# Side-chain changes in a minibinder against a putative bacterial NAD(P)H nitroreductase

The target was a putative NAD(P)H nitroreductase from bacteria.

Target sequence: MSLMPDTDLVAAIRGRRTINRFQPRPVDPAIIHEALELARWAPNHYLSEPWHFYLIGEETRAQILDLNSTLVARSKGAEAAQAKRERWSAIPGWLVVTCERSEDPLRQQEDYAACCCLVQNLMLALWGQGIGSKWSTGPITREADFYDLIWVDPEAEQVVGLIWYGYPDEQPDSRRRPASASLVELP

Starting minibinder sequence: RTEQEIQAEARRKIEAKVDAAEAAGKLNPEKKEKVRKLPFRVQRAMRKGFTEKIAEEFLAELDEIIK

A model of the two together, with the target as the first chain:
């Protein structure tokens, strides 16, 4: 018997899955705004709050699809580019999260970690509302053209992720090794 | 007008002016770099409260760059 009761929190942590297939049903932006209000309670050293959010509308989404098609066509050919475009076109919700850059490398590392804690909070908050997500960090998110497209200075901010979200059209399963497999108890 | 409507209109105007200047051959490499970086400055200004006056100031700066 677990020592942790099966609370709403436990259910969300254990049950959240990366979702790759979404229903076409749109997500109410108010839900995303509320989820971000929860997510910003992530721990962050210095109370830096280094995160920035870019909620992607239809016009910007179309521009991102065009850019990605170009990149995939160059690396994998036109058929792969078309297939990827069709898959990405079906994704209903798009959010970009960035981290403010710092001149101090240690602060930059800690701020990036804080943004990752924020993204996890966001994904859990959405999951609690029946909304799945995928934290995408593919090559497009490192392109200068991507930064230009969303009007973000890469010298000022670093993309933490392109977060896709929507109501799931799949129920993936997952297995994890027990934590004991990675645990060492020092004296 | 809402702040969001002001922002959207400013973005459209900036993009249109840049596209027109590029098509007219008005952008040497120095001007291209200034034009590329202007949107970054606009986006950061939007975080601090974006008014019609601020939008007009950026548009005037853009006009001067592409002159």
């Amino acid at each position: 018997m677990s020592l942790m009761p099966d609370t709403d929190l436990v259910a969300a942590i254990r049950g959240r899955r990366t979702i790759n297939r979404f229903q076409p049903r749109p997500v109410d932006p108010a839900i995303i705004h509320e989820a971000l209000e929860l997510a910003r309670w992530a721990p962050n050293h210095y109370l830096s709050e280094p995160w920035h959010f870019y909620l992607i509308g239809e016009e910007t989404r179309a521009q991102i699809l065009d850019l990605n098609s170009t990149l995939v066509a160059r690396s994998k050919g036109a058929e792969a580019a078309q297939a990827k475009r069709e898959r990405w076109s079906a994704i209903p919700g798009w959010l970009v999260v960035t981290c403010e850059r710092s001149e101090d490398p240690l602060r930059q590392q800690e701020d990036y970690a804080a943004c990752c804690c924020l993204v996890q909070n966001l994904m859990l908050a959405l999951w609690g509302q029946g909304i799945g997500s995928k934290w995408s960090t593919g090559p497009i998110t490192r392109e200068a053209d991507f930064y230009d497209l969303i009007w973000v200075d890469p010298e000022a901010e670093q993309v933490v992720g392109l977060i896709w979200y929507g109501y799931p059209d799949e129920q993936p399963d997952s297995r994890r090794r027990p934590a004991s497999a990675s645990l060492v108890e020092l004296p | 007008r809402t702040e969001q409507e002001i922002q959207a209109e400013a973005r459209r105007k900036i993009e249109a002016k840049v596209d027109a200047a590029e098509a007219a051959g008005k952008l040497n490499p120095e001007k291209k770099e200034k034009v590329r970086k202007l949107p970054f400055r606009v986006q950061r200004a939007m975080r601090k409260g974006f008014t019609e006056k601020i939008a007009e100031e950026f548009l005037a700066e853009l006009d001067e760059i592409i002159k």

All structures and binding effects described here were computed rather than measured, and should be read as predictions.

## 1. L38N

L38N was expected to weaken binding relative to the starting design. Neither side chain at this helix 2 position made lasting contact with the target, so the contacts did not explain the loss.

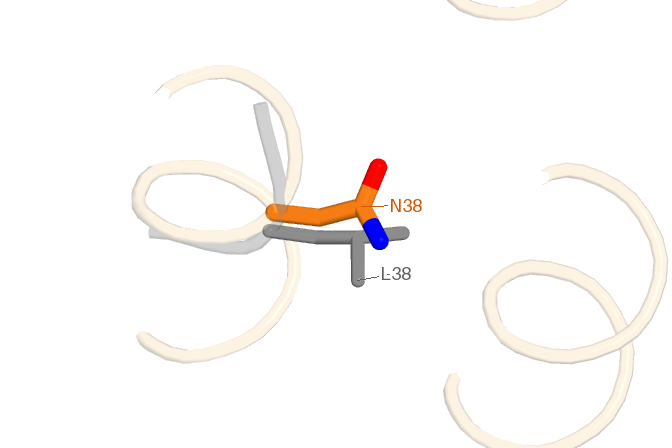
L38N, with no target residue near enough to draw; close-ups show the old side chain in gray, the new in orange and target residues in blue. Throughout, dashed lines are the polar contacts of just the one model drawn; some don't hold up in repeat predictions, and the text doesn't count them.

## 2. R47G

Modeling suggested that, upon R47G, the binder lost much of its affinity. From helix 2, R47 had rested against target H52, hydrogen-bonded to Y54 and formed a salt bridge with E157. Glycine has no side chain to do this work, and the mutant could not be reliably placed on the target.

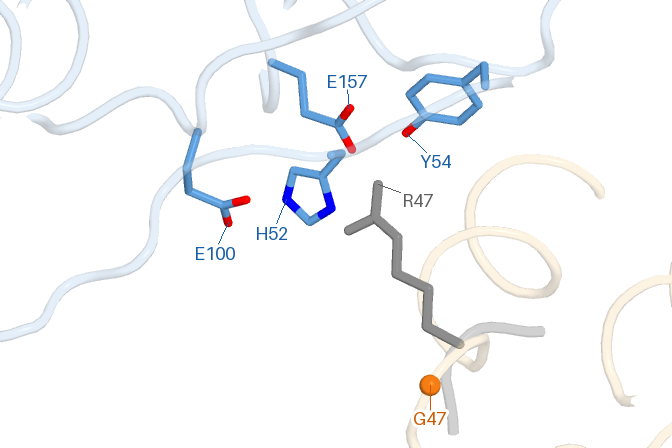
R47G beside target H52, Y54, E100 and E157.

## 3. R44D

R44D was evaluated for its effect on binding, and the prediction was unfavorable. The helix 2 arginine had formed salt bridges with target E100 and E157. Aspartate kept neither, and its negative charge probably suited this acidic patch poorly.

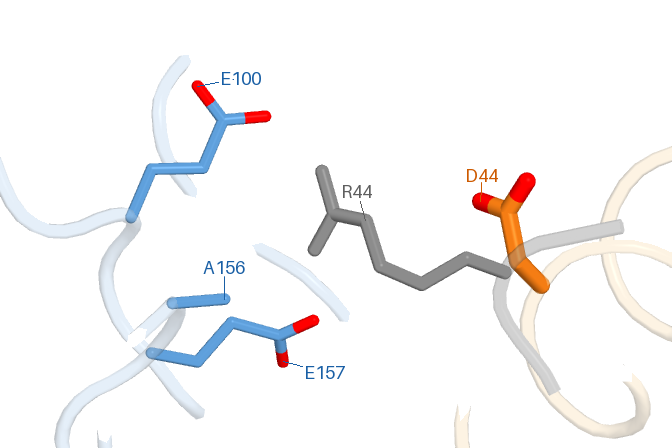
R44D beside target E100, A156 and E157.

## 4. R11S, P39T and R47S

Together, R11S, P39T and R47S were predicted to leave the binder far less able to bind. R11 in helix 1 and P39 in helix 2 had both touched target W151, while R47 had engaged target H52, Y54 and E157. No dependable complex emerged. Losing R47 may have been enough, judging from mutant 2, but the changes were not separated.

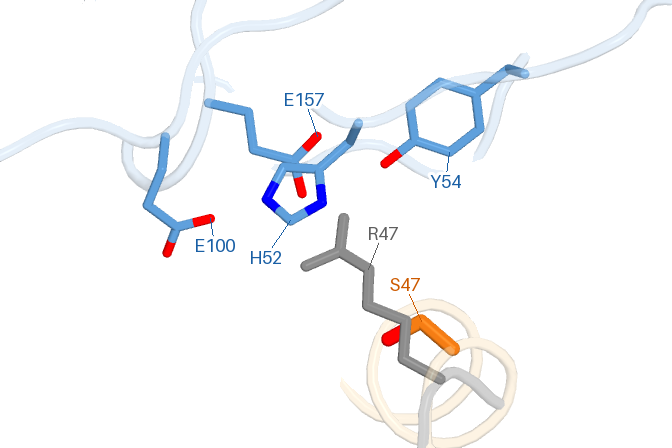
R47S, overlaid on the earlier design's pose, with target H52, Y54, E100 and E157.

## 5. P39I, F40V and R47L

In predicted binding, P39I with F40V and R47L was a large step backward from the running best. On helix 2, P39 had met target W151, and F40 had lain along the target loop from W151 to P154. Valine offers less surface than phenylalanine, and leucine cannot supply the polar bonds of R47. Any of the changes could have left the binding mode uncertain.

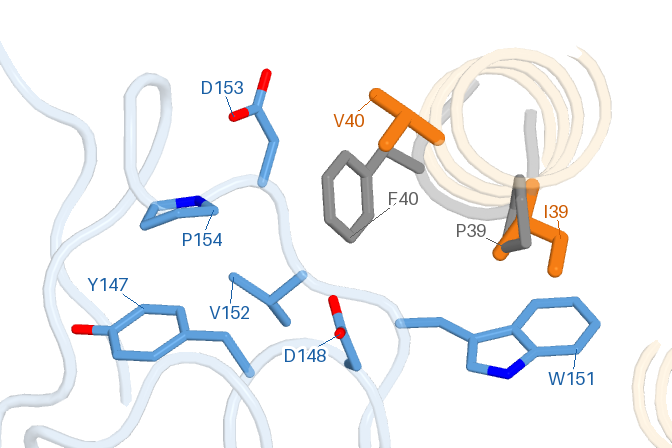
F40V and P39I near target D148, W151, V152, D153 and P154.

## 6. V42Q

V42Q was expected to weaken binding greatly. The helix 2 valine had sat against target W151, and the mutant found no convincing position. A longer, polar side chain was probably a poor match for the indole ring at this spot.

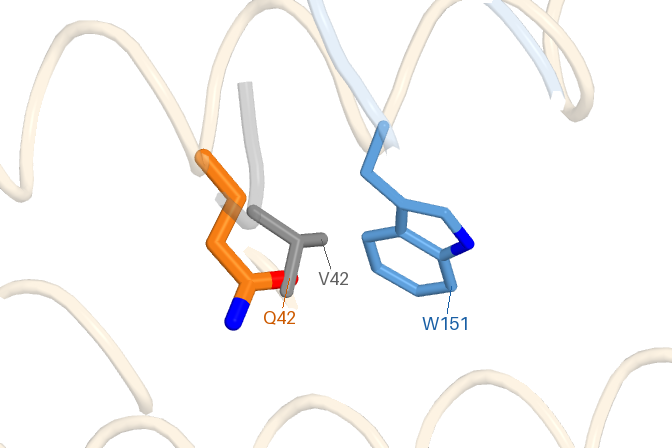
V42Q beside target W151.

## 7. R11Q

Modeling suggested that R11Q cost the binder much of its affinity. R11 had leaned on target W151, whereas the mutant's placement was unresolved. Arginine can lay its long chain and flat, cationic end against an aromatic ring, which the shorter, neutral glutamine may have failed to imitate.

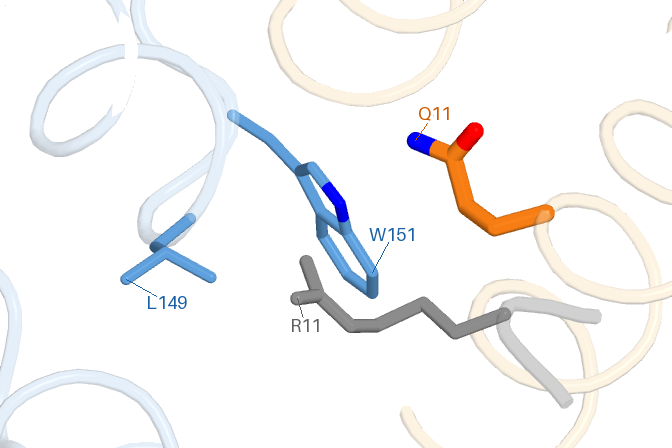
R11Q beside target L149 and W151.

## 8. R11F, F40K and Q43Y

R11F, F40K and Q43Y were evaluated together, and the computed verdict was strongly unfavorable. Each original residue had touched target W151, and Q43 in helix 2 had also packed against and hydrogen-bonded to target Y54. With no trustworthy complex, the loss could not be assigned to one change.

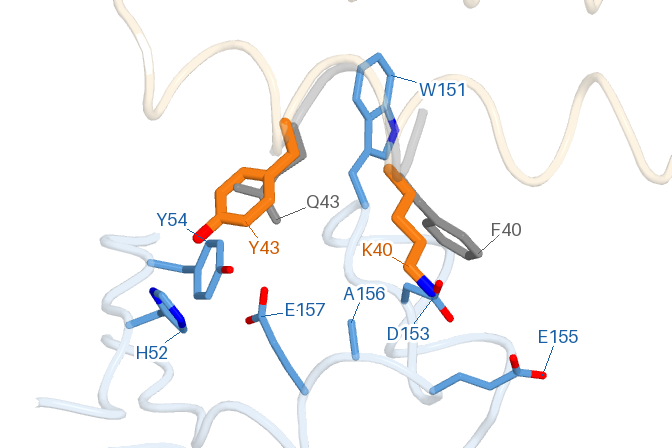
F40K and Q43Y, overlaid on the earlier design's pose, near target Y54, W151, D153 and E157.

## 9. Q4E, R12E and Q43N

The mutant carrying Q4E, R12E and Q43N was predicted to be far less able to bind. Q4 and R12 in helix 1 had lacked stable target contacts, and the new complex was poorly defined. Shortening Q43 may have broken its hydrogen bond to target Y54, or the added negative charge may have been repelled by the acidic site.

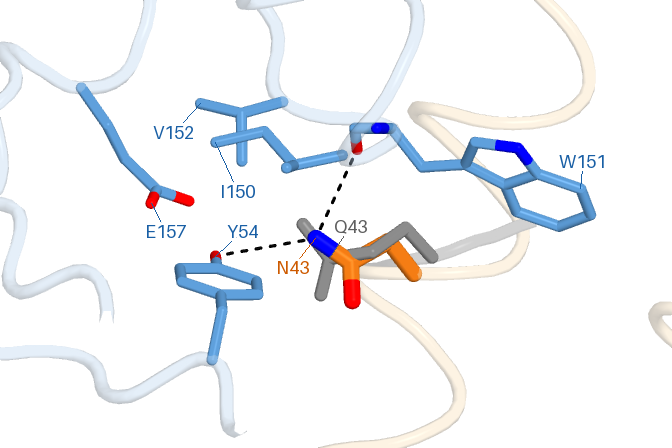
Q43N near target Y54, W151 and E157.

## 10. F40L, V42M and Q43S

In modeled binding, F40L with V42M and Q43S fell far behind the running best. These changes reshaped the helix 2 surface facing target W151 and removed the amide that bonded to target Y54. The mutant's position was too uncertain to show which mattered most.

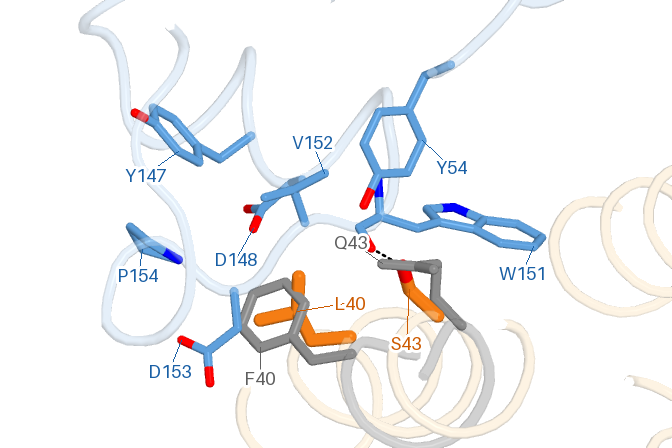
F40L and Q43S near target Y54, W151, V152, D153 and P154.

## 11. R36M

R36M was expected to weaken binding. R36 in helix 2 had formed a salt bridge with target D148, while the uncharged methionine held no persistent contact, suggesting that the charge mattered. The starting design remained the running best.

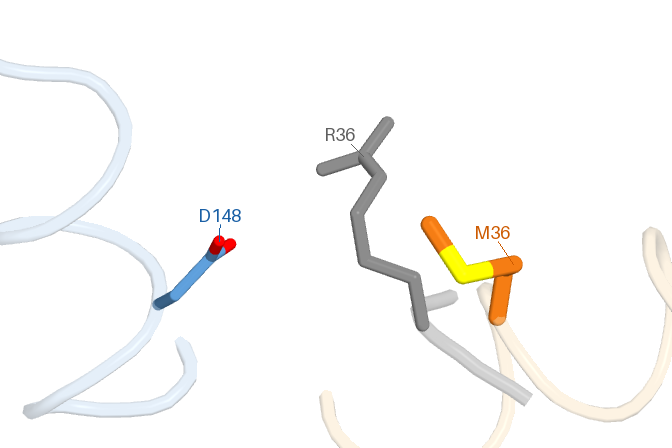
R36M beside target D148.

## 12. Q43T

Modeling suggested that, upon Q43T, the binder gained affinity. Threonine still packed against target Y54, but traded glutamine's hydrogen bond with that residue for one with the backbone of target W151. A short, branched side chain bonded to the main chain may have fixed the helix more precisely. The gain came even though binder R44 lost its salt bridges to target E100 and E157. Q43T was carried forward.

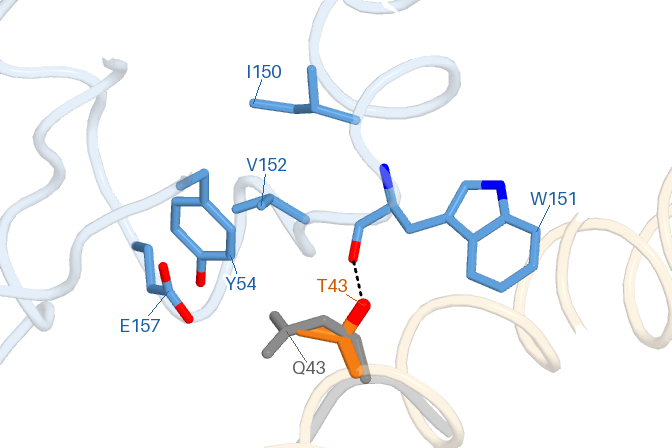
Q43T near target Y54, I150, W151 and V152.

## 13. E56D

E56D was evaluated for its effect on binding, and the prediction was roughly neutral. Neither acid at this helix 3 position engaged the target. Binder R44 regained its salt bridge with target E100 without evident benefit, and the change was not kept.

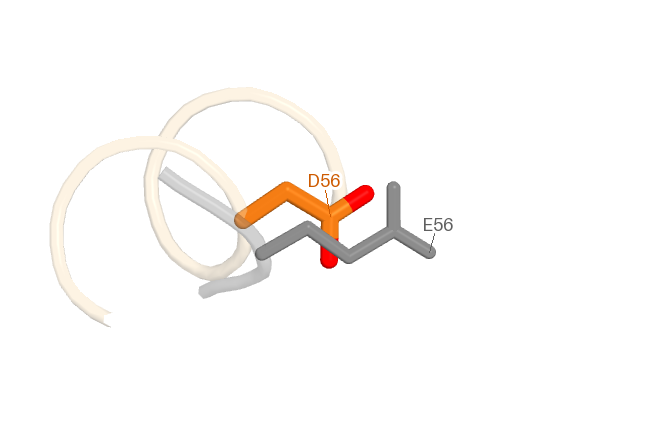
E56D, with no target residue near enough to draw.

## 14. R1M, Q4D and P39K

R1M, Q4D and P39K together were predicted to leave the binder far better able to bind. Binder positions 1, at the N terminus, and 4, in helix 1, had no lasting target contact before or after. K39 lay against target W151, as proline had. Meanwhile, binder R36 and F40 lost their packing against target D148 and P154, respectively.

The contacts did not readily explain so large a gain. Lysine's long, positively charged side chain may have suited a tryptophan in acidic surroundings, but no mutant isolated it. All three changes joined Q43T in the running best.

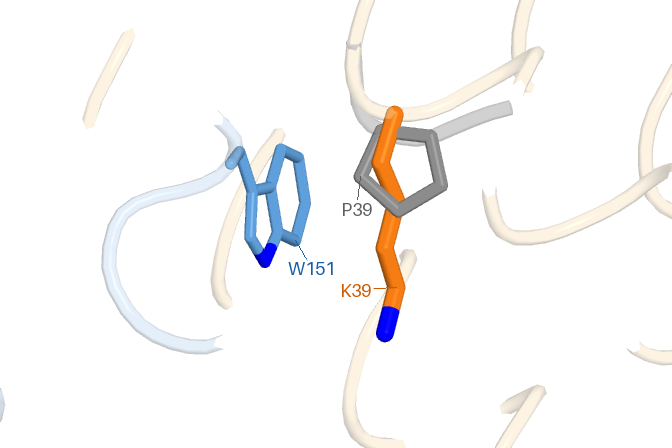
P39K beside target W151.

## 15. R11Y, R12E and E15K

In predicted binding, R11Y with R12E and E15K was a step backward. In the running best, R11 had hydrogen-bonded to target Q63 and the L149 backbone while touching W151; tyrosine kept only the W151 contact. Binder R12 had formed a salt bridge with target E59, and glutamate put a like charge there instead. Farther along helix 1, K15 paired with E59 but gave up the contact of E15 with W151. Binder T43 also lost its packing against target Y54. The new salt bridge apparently did not repay these losses.

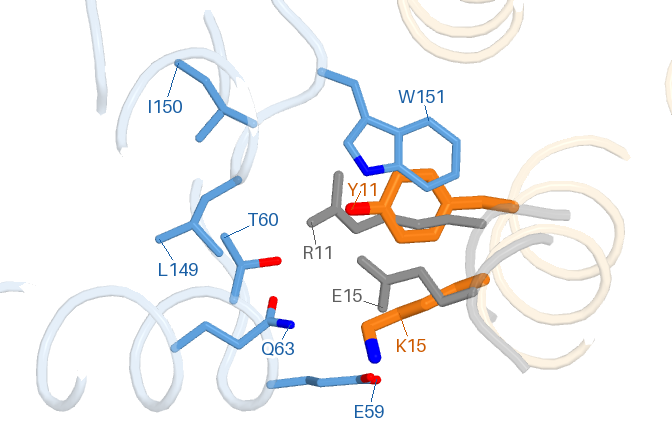
R11Y and E15K near target E59, Q63, L149 and W151.

## 16. V42L

V42L was expected to weaken binding. Leucine still touched target W151, and binder F40 recovered its contact with target P154. However, binder R11 lost its hydrogen bond to target Q63, and R12 its packing against target E59. The larger side chain may have nudged helix 1 away. Taken with V42Q, this suggested that size mattered here as well as hydrophobicity.

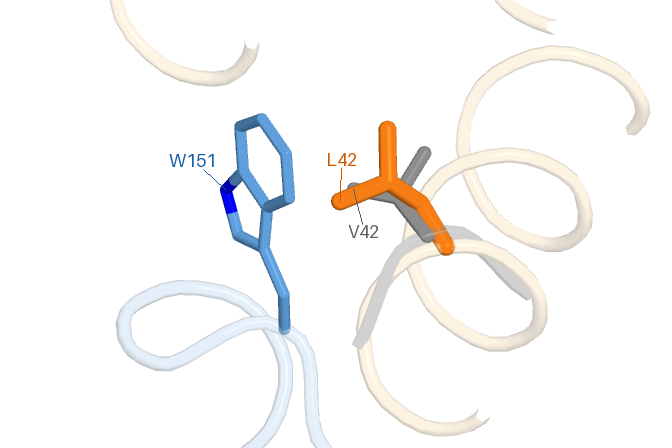
V42L beside target W151.

## 17. R11V, I14V and R47P

Modeling suggested that, upon R11V, I14V and R47P, the binder lost a great deal of affinity. Both helix 1 valines still reached target W151, but the hydrogen bonds of R11 vanished, as did the contacts of R47 with target H52, Y54 and E157. Binder R12 and T43 also stopped packing against target E59 and Y54, respectively. Proline may additionally have disturbed helix 2, although the share of each change was unknown.

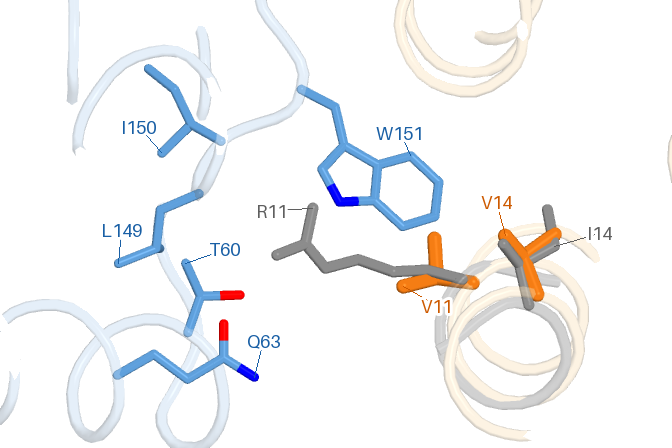
R11V and I14V near target Q63, L149 and W151.

## 18. R36M

R36M was evaluated again, now in the running best from mutant 14, and the prediction was unfavorable. Methionine only grazed target D148, where arginine had made a salt bridge. The same result in two backgrounds supported a role for this charge pair.

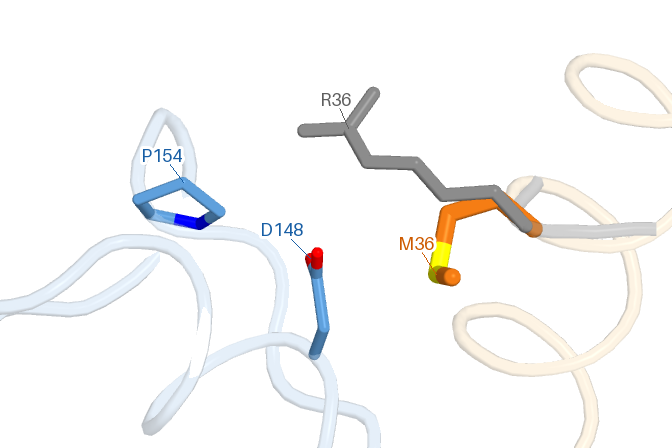
R36M beside target D148 and P154.

## What the predictions favor

The best design overall was mutant 14, which carried R1M, Q4D, P39K and Q43T. It had a confidently modeled interface and was predicted to bind far better than the starting design.

Final sequence: MTEDEIQAEARRKIEAKVDAAEAAGKLNPEKKEKVRKLKFRVTRAMRKGFTEKIAEEFLAELDEIIK

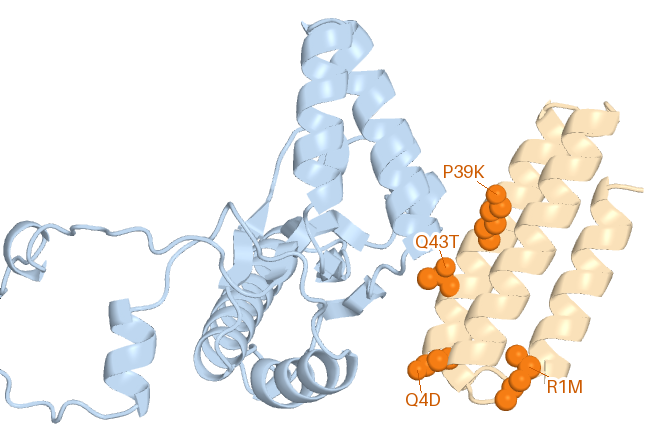
The final complex, with the target in pale blue, the binder in pale orange and side chains that differ from the start as orange spheres.

The predictions favored a binder that surrounded target W151, here with R11, I14 and E15 from helix 1 and K39, F40 and V42 from helix 2. Binder position 42 did best with compact, nonpolar valine, and position 11 with arginine, which combined packing with hydrogen bonds. At position 43, threonine was preferred to glutamine, touching target Y54 while bonding to the W151 backbone. The case for binder I14, E15, K39 and aromatic F40 was less direct, since those positions only changed alongside others.

Around this center, the models favored positive side chains facing the target's acids: binder R47 with target E157, R36 with D148 and, less certainly, R12 with E59. R47 also engaged target H52 and Y54, and every mutant lacking it fared far worse. The predictions argued against replacing binder R11, R36 or R47, enlarging V42, or placing acids opposite the target's carboxylates. L38N further cautioned against assuming that a residue without target contacts can be changed freely.